# Nanobody variants against a putative XRE family transcriptional regulator

The target is a putative transcriptional regulator of the XRE family from Actinomycetes.

Target sequence, possibly a single domain: MAPPGIGRLIRLARQRRGLSQYQVADALASCSGNHCVDRNRVARWERGGRVPDPYWRHWLGLVLELPRGRLDQAARISYAQRDYYGRIRR

Starting nanobody, numbered sequentially rather than by an antibody scheme: QVQLQESGGGLEQPGGSLRLSCATSGVTSSIYPIGWYRQAPGKQRELVATFFDDGDTYYADFVEGRFTISRDNAKNTVYLQMNGLRPEDTAVYYCHAVEPRENRLSMYHYWGQGTQVTVSS

All structures and binding outcomes here come from computation, not from experiment.

## CDR2 and CDR3 at the starting interface

The first variant changes the nanobody's phenylalanine 52 to arginine and arginine 104 to glycine, and predicted binding is greatly reduced. In the starting design, Phe52 in CDR2 rests against the target's Tyr55 and His58. Arg104 in CDR3 forms a salt bridge with the target's Glu65 and a hydrogen bond to the backbone of Leu62. The variant has no reliable binding pose, plausibly because it puts a charge against aromatic rings while removing a charge pair elsewhere.

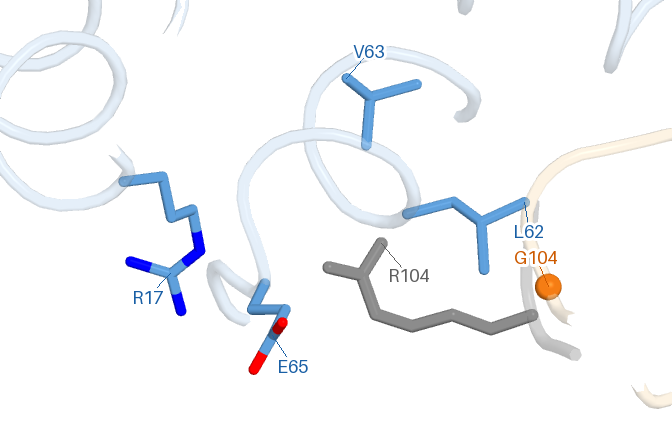
Arginine 104 to glycine near target Leu62 and Glu65, with the variant overlaid on the earlier pose (old side chain gray, new orange, target residues blue). Dashes in these pictures mark polar contacts in a single prediction; some don't hold up in repeat predictions, and the text doesn't count them.

Changing threonine 50 to asparagine and arginine 104 to isoleucine also sharply reduces predicted binding, leaving the placement uncertain. Thr50 only grazes the target's Tyr55, whereas isoleucine can reproduce neither of the polar interactions of Arg104. This makes position 104 the likelier cause, although it is not tested alone.

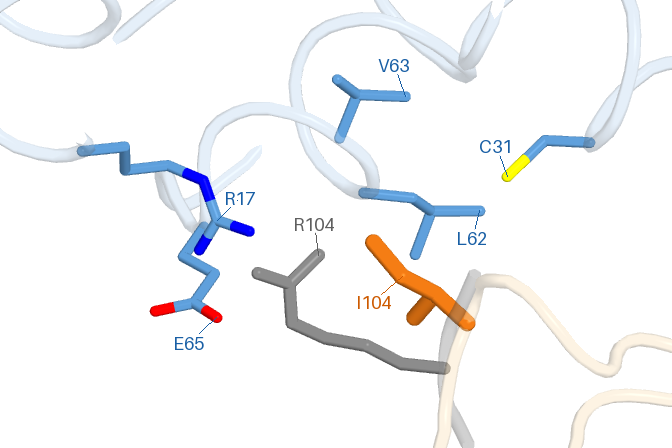
Arginine 104 to isoleucine, shown with target Arg17, Leu62 and Glu65.

With phenylalanine 52 to leucine and tyrosine 58 to methionine, predicted binding is again much reduced. Both original rings lie against the target's Tyr55, and the nanobody's Tyr58 also hydrogen bonds to target Asp53. The replacements remain hydrophobic but lack flat faces and a hydroxyl, which may be why no dependable pose emerges.

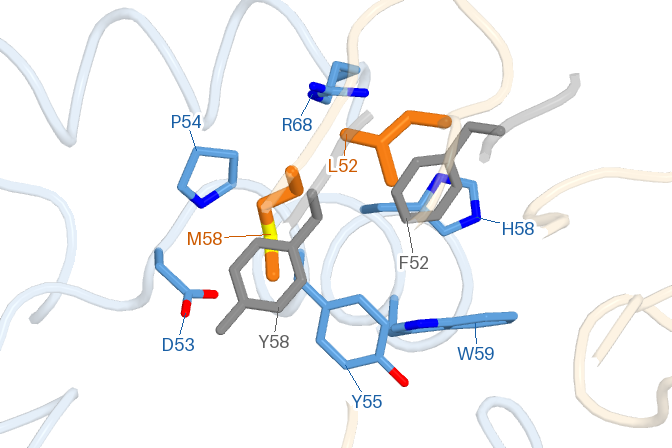
Phenylalanine 52 to leucine and tyrosine 58 to methionine, with target Asp53, Tyr55 and His58.

Leucine 105 to tyrosine, paired with histidine 109 to leucine, reduces predicted binding severely. Leu105 contacts the target's Cys31 and Val63, while His109 hydrogen bonds to the backbone of target Ser30 and touches Ser32. Tyrosine may be too bulky here, and a leucine side chain cannot make that hydrogen bond. The variant cannot be placed with confidence, and the starting design remains the current lead.

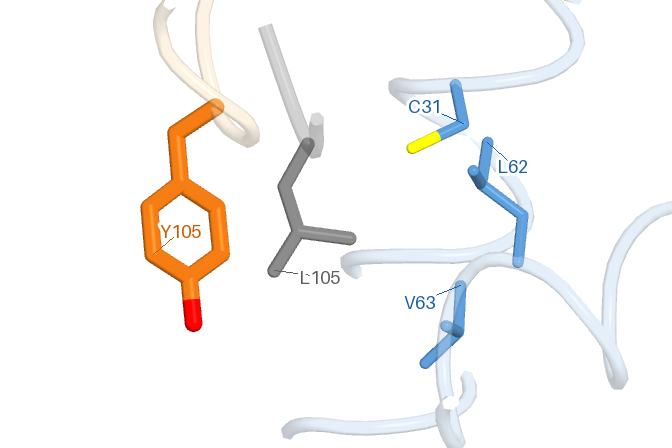
Leucine 105 to tyrosine near target Cys31 and Val63, with the variant overlaid on the earlier pose.

## The helix carrying target Tyr55, His58 and Trp59

Proline 33 to alanine, together with tyrosine 58 to phenylalanine, greatly improves predicted binding. Ala33 in CDR1 keeps the proline's contact with the target's Trp59. Phe58 gives up the hydrogen bond to target Asp53 but still lies against that residue and Tyr55. Elsewhere, the nanobody's Tyr32 gains contact with Trp59, its Thr50 settles against Tyr55, and its Asp54 forms a salt bridge with target Arg68.

These gains suggest that the loops seat more closely, though neither mutation can be credited alone. Both carry forward into the current lead.

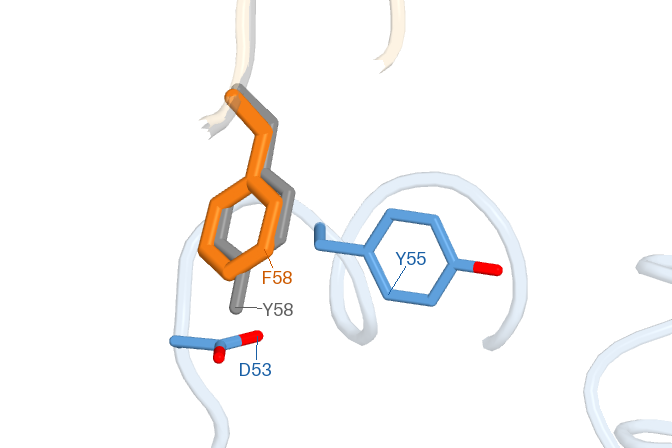
Tyrosine 58 to phenylalanine beside target Asp53 and Tyr55.

Predicted binding is heavily reduced by aspartate 54 to threonine with methionine 107 to phenylalanine. Thr54 touches the target's Arg68 but cannot pair with its charge, and the nanobody's Asp56 loses its own salt bridge to that arginine. Phe107 adds target Leu62 to the existing Cys31 contact. New hydrogen bonds from the nanobody's Tyr32 and Tyr37 do not compensate. The lost charge pairs, the bulk at 107, or both may be responsible.

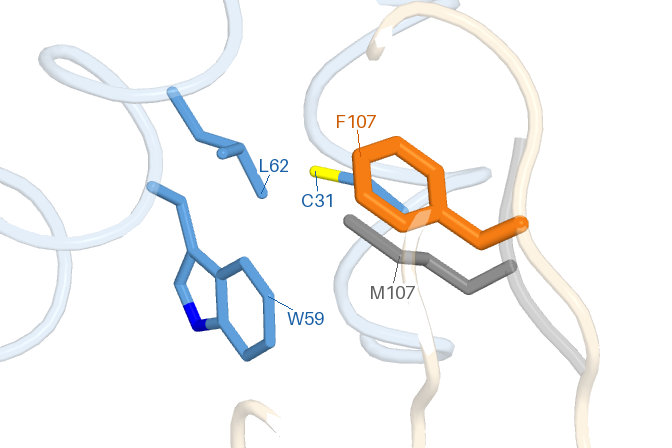
Methionine 107 to phenylalanine among target Cys31, Trp59 and Leu62.

The next variant combines aspartate 56 to tyrosine with leucine 105 to proline, and predicted binding is improved. Tyr56 trades a hydrogen bond to the target's His58 and a salt bridge with Arg68 for packing against Pro54 and His58, ring-shaped residues that suit an aromatic partner. The nanobody's Asp54 now hydrogen bonds to His58, perhaps covering the loss. Pro105 sits against target Val63, which leucine only brushed in the current lead. Despite a few lost contacts elsewhere, this variant becomes the current lead.

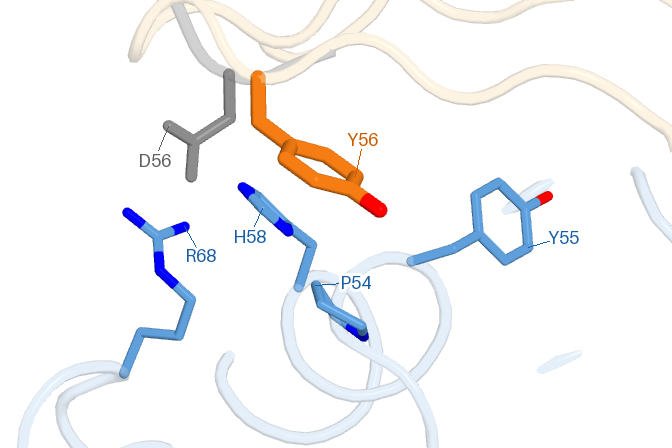
Aspartate 56 to tyrosine with target Pro54, His58 and Arg68.

## CDR1 and CDR3 around target Leu62 and Cys31

Tyrosine 32 to phenylalanine plus proline 105 to valine leaves predicted binding essentially unchanged. Phe32 loses a hydrogen bond to the backbone of the target's His58 but preserves the packing on His58, Trp59 and Leu62, suggesting that the hydroxyl is dispensable. Val105 leaves target Val63 and only skims Arg17 and Cys31. Neither mutation is retained.

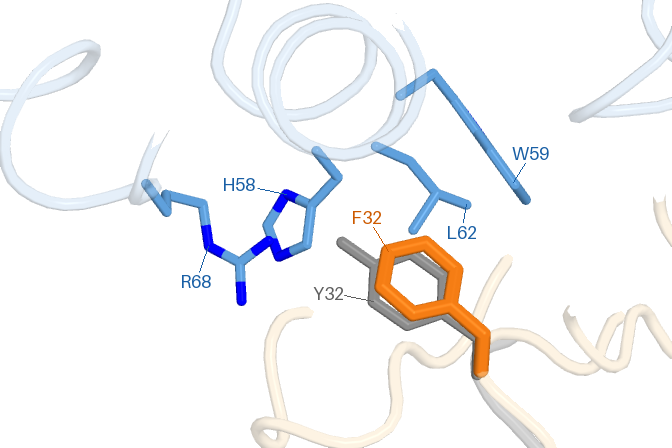
Tyrosine 32 to phenylalanine against target His58, Trp59 and Leu62.

When phenylalanine 58 changes to leucine and arginine 104 to tryptophan, predicted binding is strongly reduced and no credible pose remains. In the current lead, Phe58 lies on the target's Tyr55, while Arg104 makes only glancing contact with Leu62 and Glu65. A lost salt bridge therefore cannot be the explanation. The large, rigid indole may fit poorly, or the change at 58 may contribute.

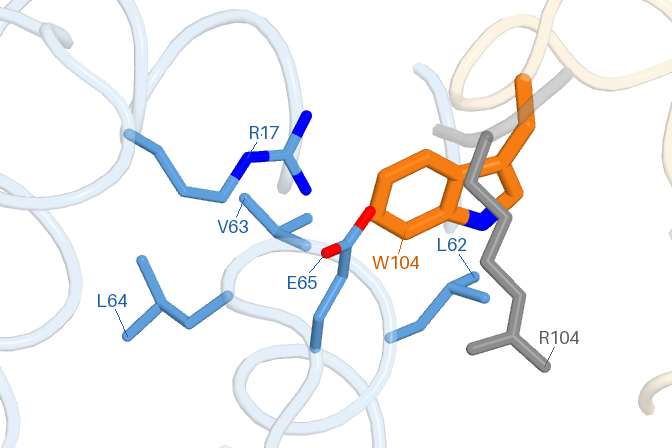
Arginine 104 to tryptophan near target Arg17, Leu62 and Glu65.

Predicted binding is about unchanged for tyrosine 32 to asparagine with histidine 109 to isoleucine. Asn32 keeps only the contact with the target's Leu62, and Ile109 exchanges the hydrogen bond to target Ser30 for packing on Cys31. The nanobody's Tyr37 and His96 gain contacts along target residues 31 to 33, which may offset the losses. The current lead stays in place.

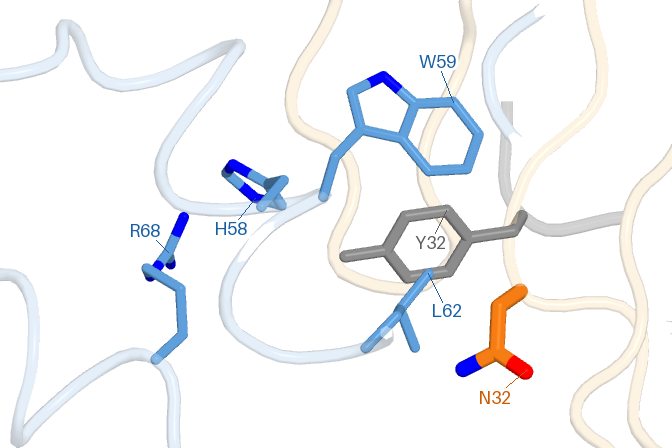
Tyrosine 32 to asparagine with target His58, Trp59 and Leu62.

A variant carrying tyrosine 32 to phenylalanine, proline 105 to leucine and methionine 107 to alanine shows improved predicted binding. Phe32 again sheds the backbone hydrogen bond, and now touches the target's Arg68 as well as His58, Trp59 and Leu62. The restored Leu105 reaches a different hydrophobic patch, target Leu19 and Ala27. Ala107 keeps target Cys31 but releases Leu62, which the nanobody's Pro100 and Arg104 now contact.

A smaller residue at 107 may let CDR3 repack, although no variant isolates this effect. All three mutations enter the current lead.

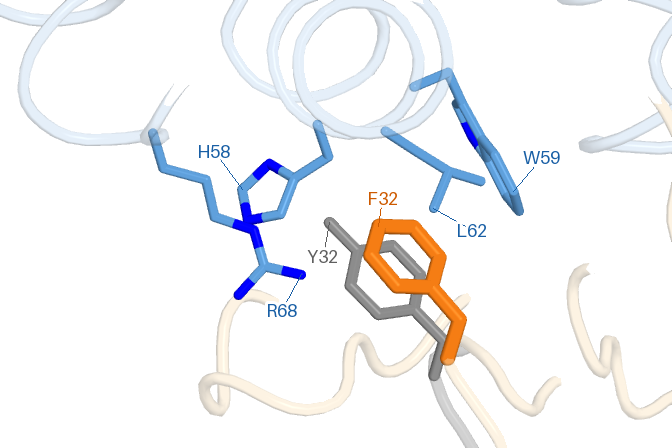
Tyrosine 32 to phenylalanine with target His58, Trp59, Leu62 and Arg68.

## Target Tyr55, Arg68 and the CDR3 edge

Phenylalanine 58 to leucine with histidine 96 to leucine reduces predicted binding. Leu58 still meets the target's Tyr55, but the nanobody's framework residue Leu47 no longer does. Leu96 loses the histidine's faint contact with target Ser32. Poorer coverage of Tyr55 is a possible cause, and a new hydrogen bond from the nanobody's His109 to the backbone of target Cys31 does not make up the difference.

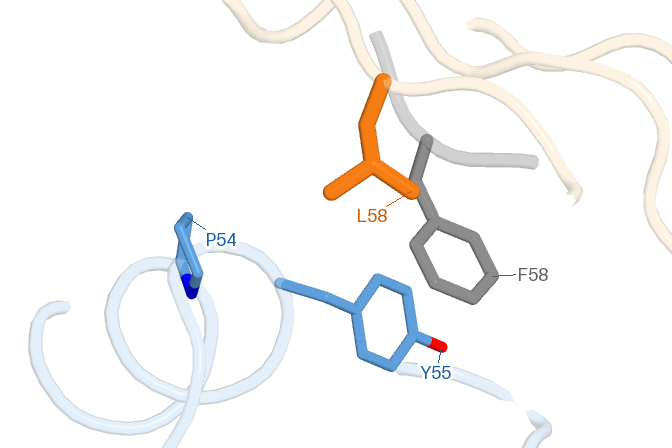
Phenylalanine 58 to leucine beside target Pro54 and Tyr55.

Changing phenylalanine 58 to threonine and asparagine 103 to alanine leaves predicted binding roughly unchanged. Thr58 maintains contact with the target's Tyr55, so a ring does not appear essential here. Position 103 gives up a marginal contact with target Glu65 and hydrogen bonds to Arg17 through its own backbone, which may mask a cost at 58. The pair is not carried forward.

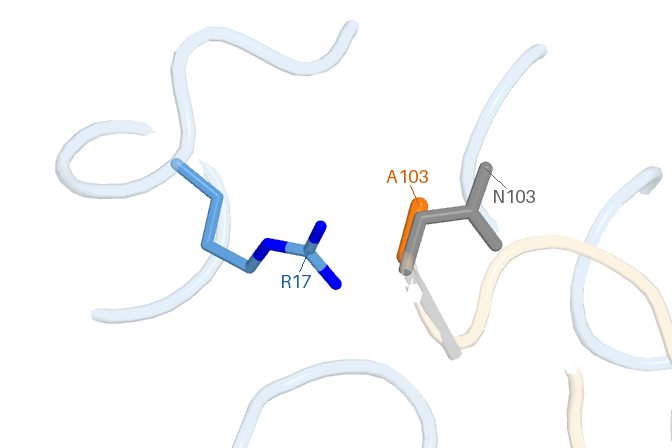
Asparagine 103 to alanine near target Arg17.

Predicted binding is drastically reduced by the combination of phenylalanine 52 to arginine, valine 98 to aspartate and arginine 104 to tyrosine. In the current lead, Phe52 spans the target's Tyr55, His58 and Trp59, Val98 also contacts Trp59, and Arg104 lies along Leu62. The variant has no trustworthy pose. Burying two charged groups against the tryptophan is probably costly, though the change at 104 could also matter.

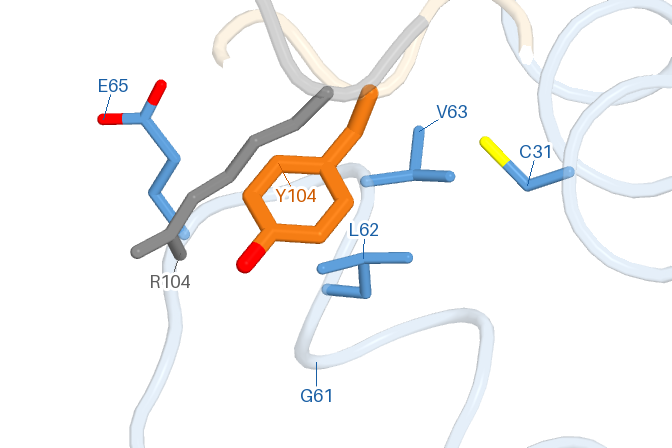
Arginine 104 to tyrosine near target Leu62 and Glu65, with the variant overlaid on the earlier pose.

Tyrosine 56 to leucine and leucine 105 to threonine together reduce predicted binding. Leu56 touches the same target residues as the tyrosine, Pro54 and His58, but without a flat ring. The shorter, more polar Thr105 keeps target Ala27 and loses Leu19. Both changes plausibly thin the nonpolar packing.

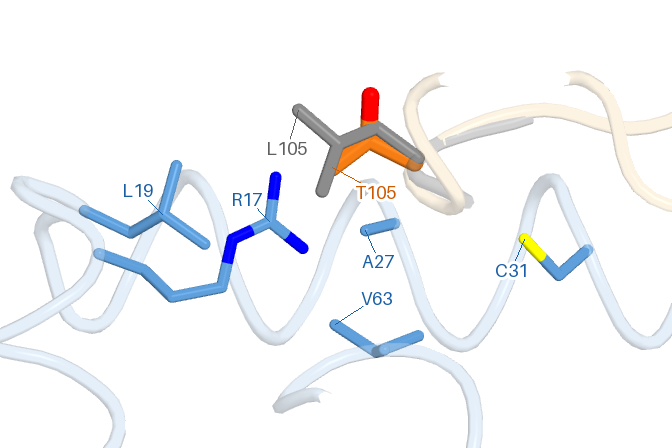
Leucine 105 to threonine with target Leu19, Ala27 and Val63.

For phenylalanine 52 to tyrosine with tyrosine 56 to asparagine, predicted binding is reduced as well. Tyr52 gains a hydrogen bond to the target's Trp59 but loses Tyr55, and Asn56 keeps target His58 but loses Pro54. The salt bridge from the nanobody's Asp54 to target Arg68 also disappears. Although the nanobody's Arg104 and His109 add hydrogen bonds to the target backbone, these apparently do not replace what is lost.

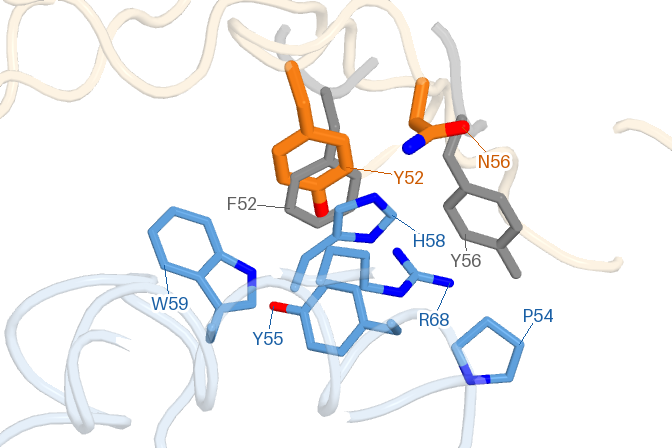
Phenylalanine 52 to tyrosine and tyrosine 56 to asparagine, with target Pro54, Tyr55, His58 and Trp59.

Threonine 50 to glutamine, aspartate 54 to asparagine and asparagine 103 to threonine leave predicted binding broadly unchanged. Gln50 stays peripheral, grazing the target's Tyr55 and Trp59. Asn54 loses the hydrogen bond to target His58 and the salt bridge with Arg68, while the backbone of Thr103 hydrogen bonds to target Arg17. Either this gain offsets the losses, or the charge at 54 matters less than its contacts suggest. The current lead is kept.

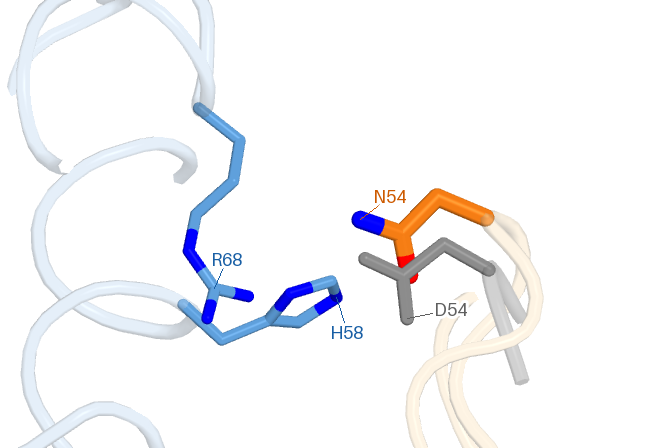
Aspartate 54 to asparagine beside target His58 and Arg68.

## The complete interface

The best design overall is the variant that introduced Phe32, Leu105 and Ala107. Its predicted binding is greatly improved over the start, and its interface is modelled with confidence. It differs from the starting nanobody by Phe32, Ala33, Tyr56, Phe58 and Ala107, since position 105 has returned to leucine.

Final sequence: QVQLQESGGGLEQPGGSLRLSCATSGVTSSIFAIGWYRQAPGKQRELVATFFDDGYTFYADFVEGRFTISRDNAKNTVYLQMNGLRPEDTAVYYCHAVEPRENRLSAYHYWGQGTQVTVSS

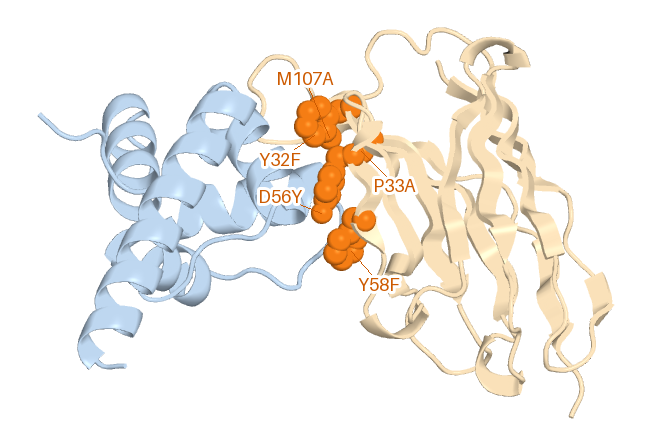
The final complex, with the target in pale blue, the nanobody in pale orange and side chains that differ from the start as orange spheres.

The predictions favor a largely nonpolar surface over the target helix bearing Pro54, Tyr55, His58, Trp59 and Leu62. On the nanobody, this means phenylalanine at 52, tyrosine at 56, and compact hydrophobic residues at 33 and 98, with Leu47 and Phe58 covering Tyr55. Phe32 extends this surface, although positions 32 and 58 each accept a small polar residue in at least one combination.

Around that core, the favored design places the nanobody's Asp53 and Asp54 against the target's Arg68, though asparagine at 54 can be tolerated. In CDR3, it uses leucine at 105 for target Leu19 and Ala27, a small residue at 107 for Cys31, and His109 for the backbone of Ser30. Arg104 is best kept beside target Leu62, because every variant replacing it loses a reliable pose, albeit always alongside other mutations.

The predictions disfavor charged residues at nanobody positions 52 and 98, bulky rings at 105 and 107, leucine at 58, and exchanging ring packing for extra hydrogen bonds. Because all mutations are tested in combination, these preferences for individual positions remain inferences.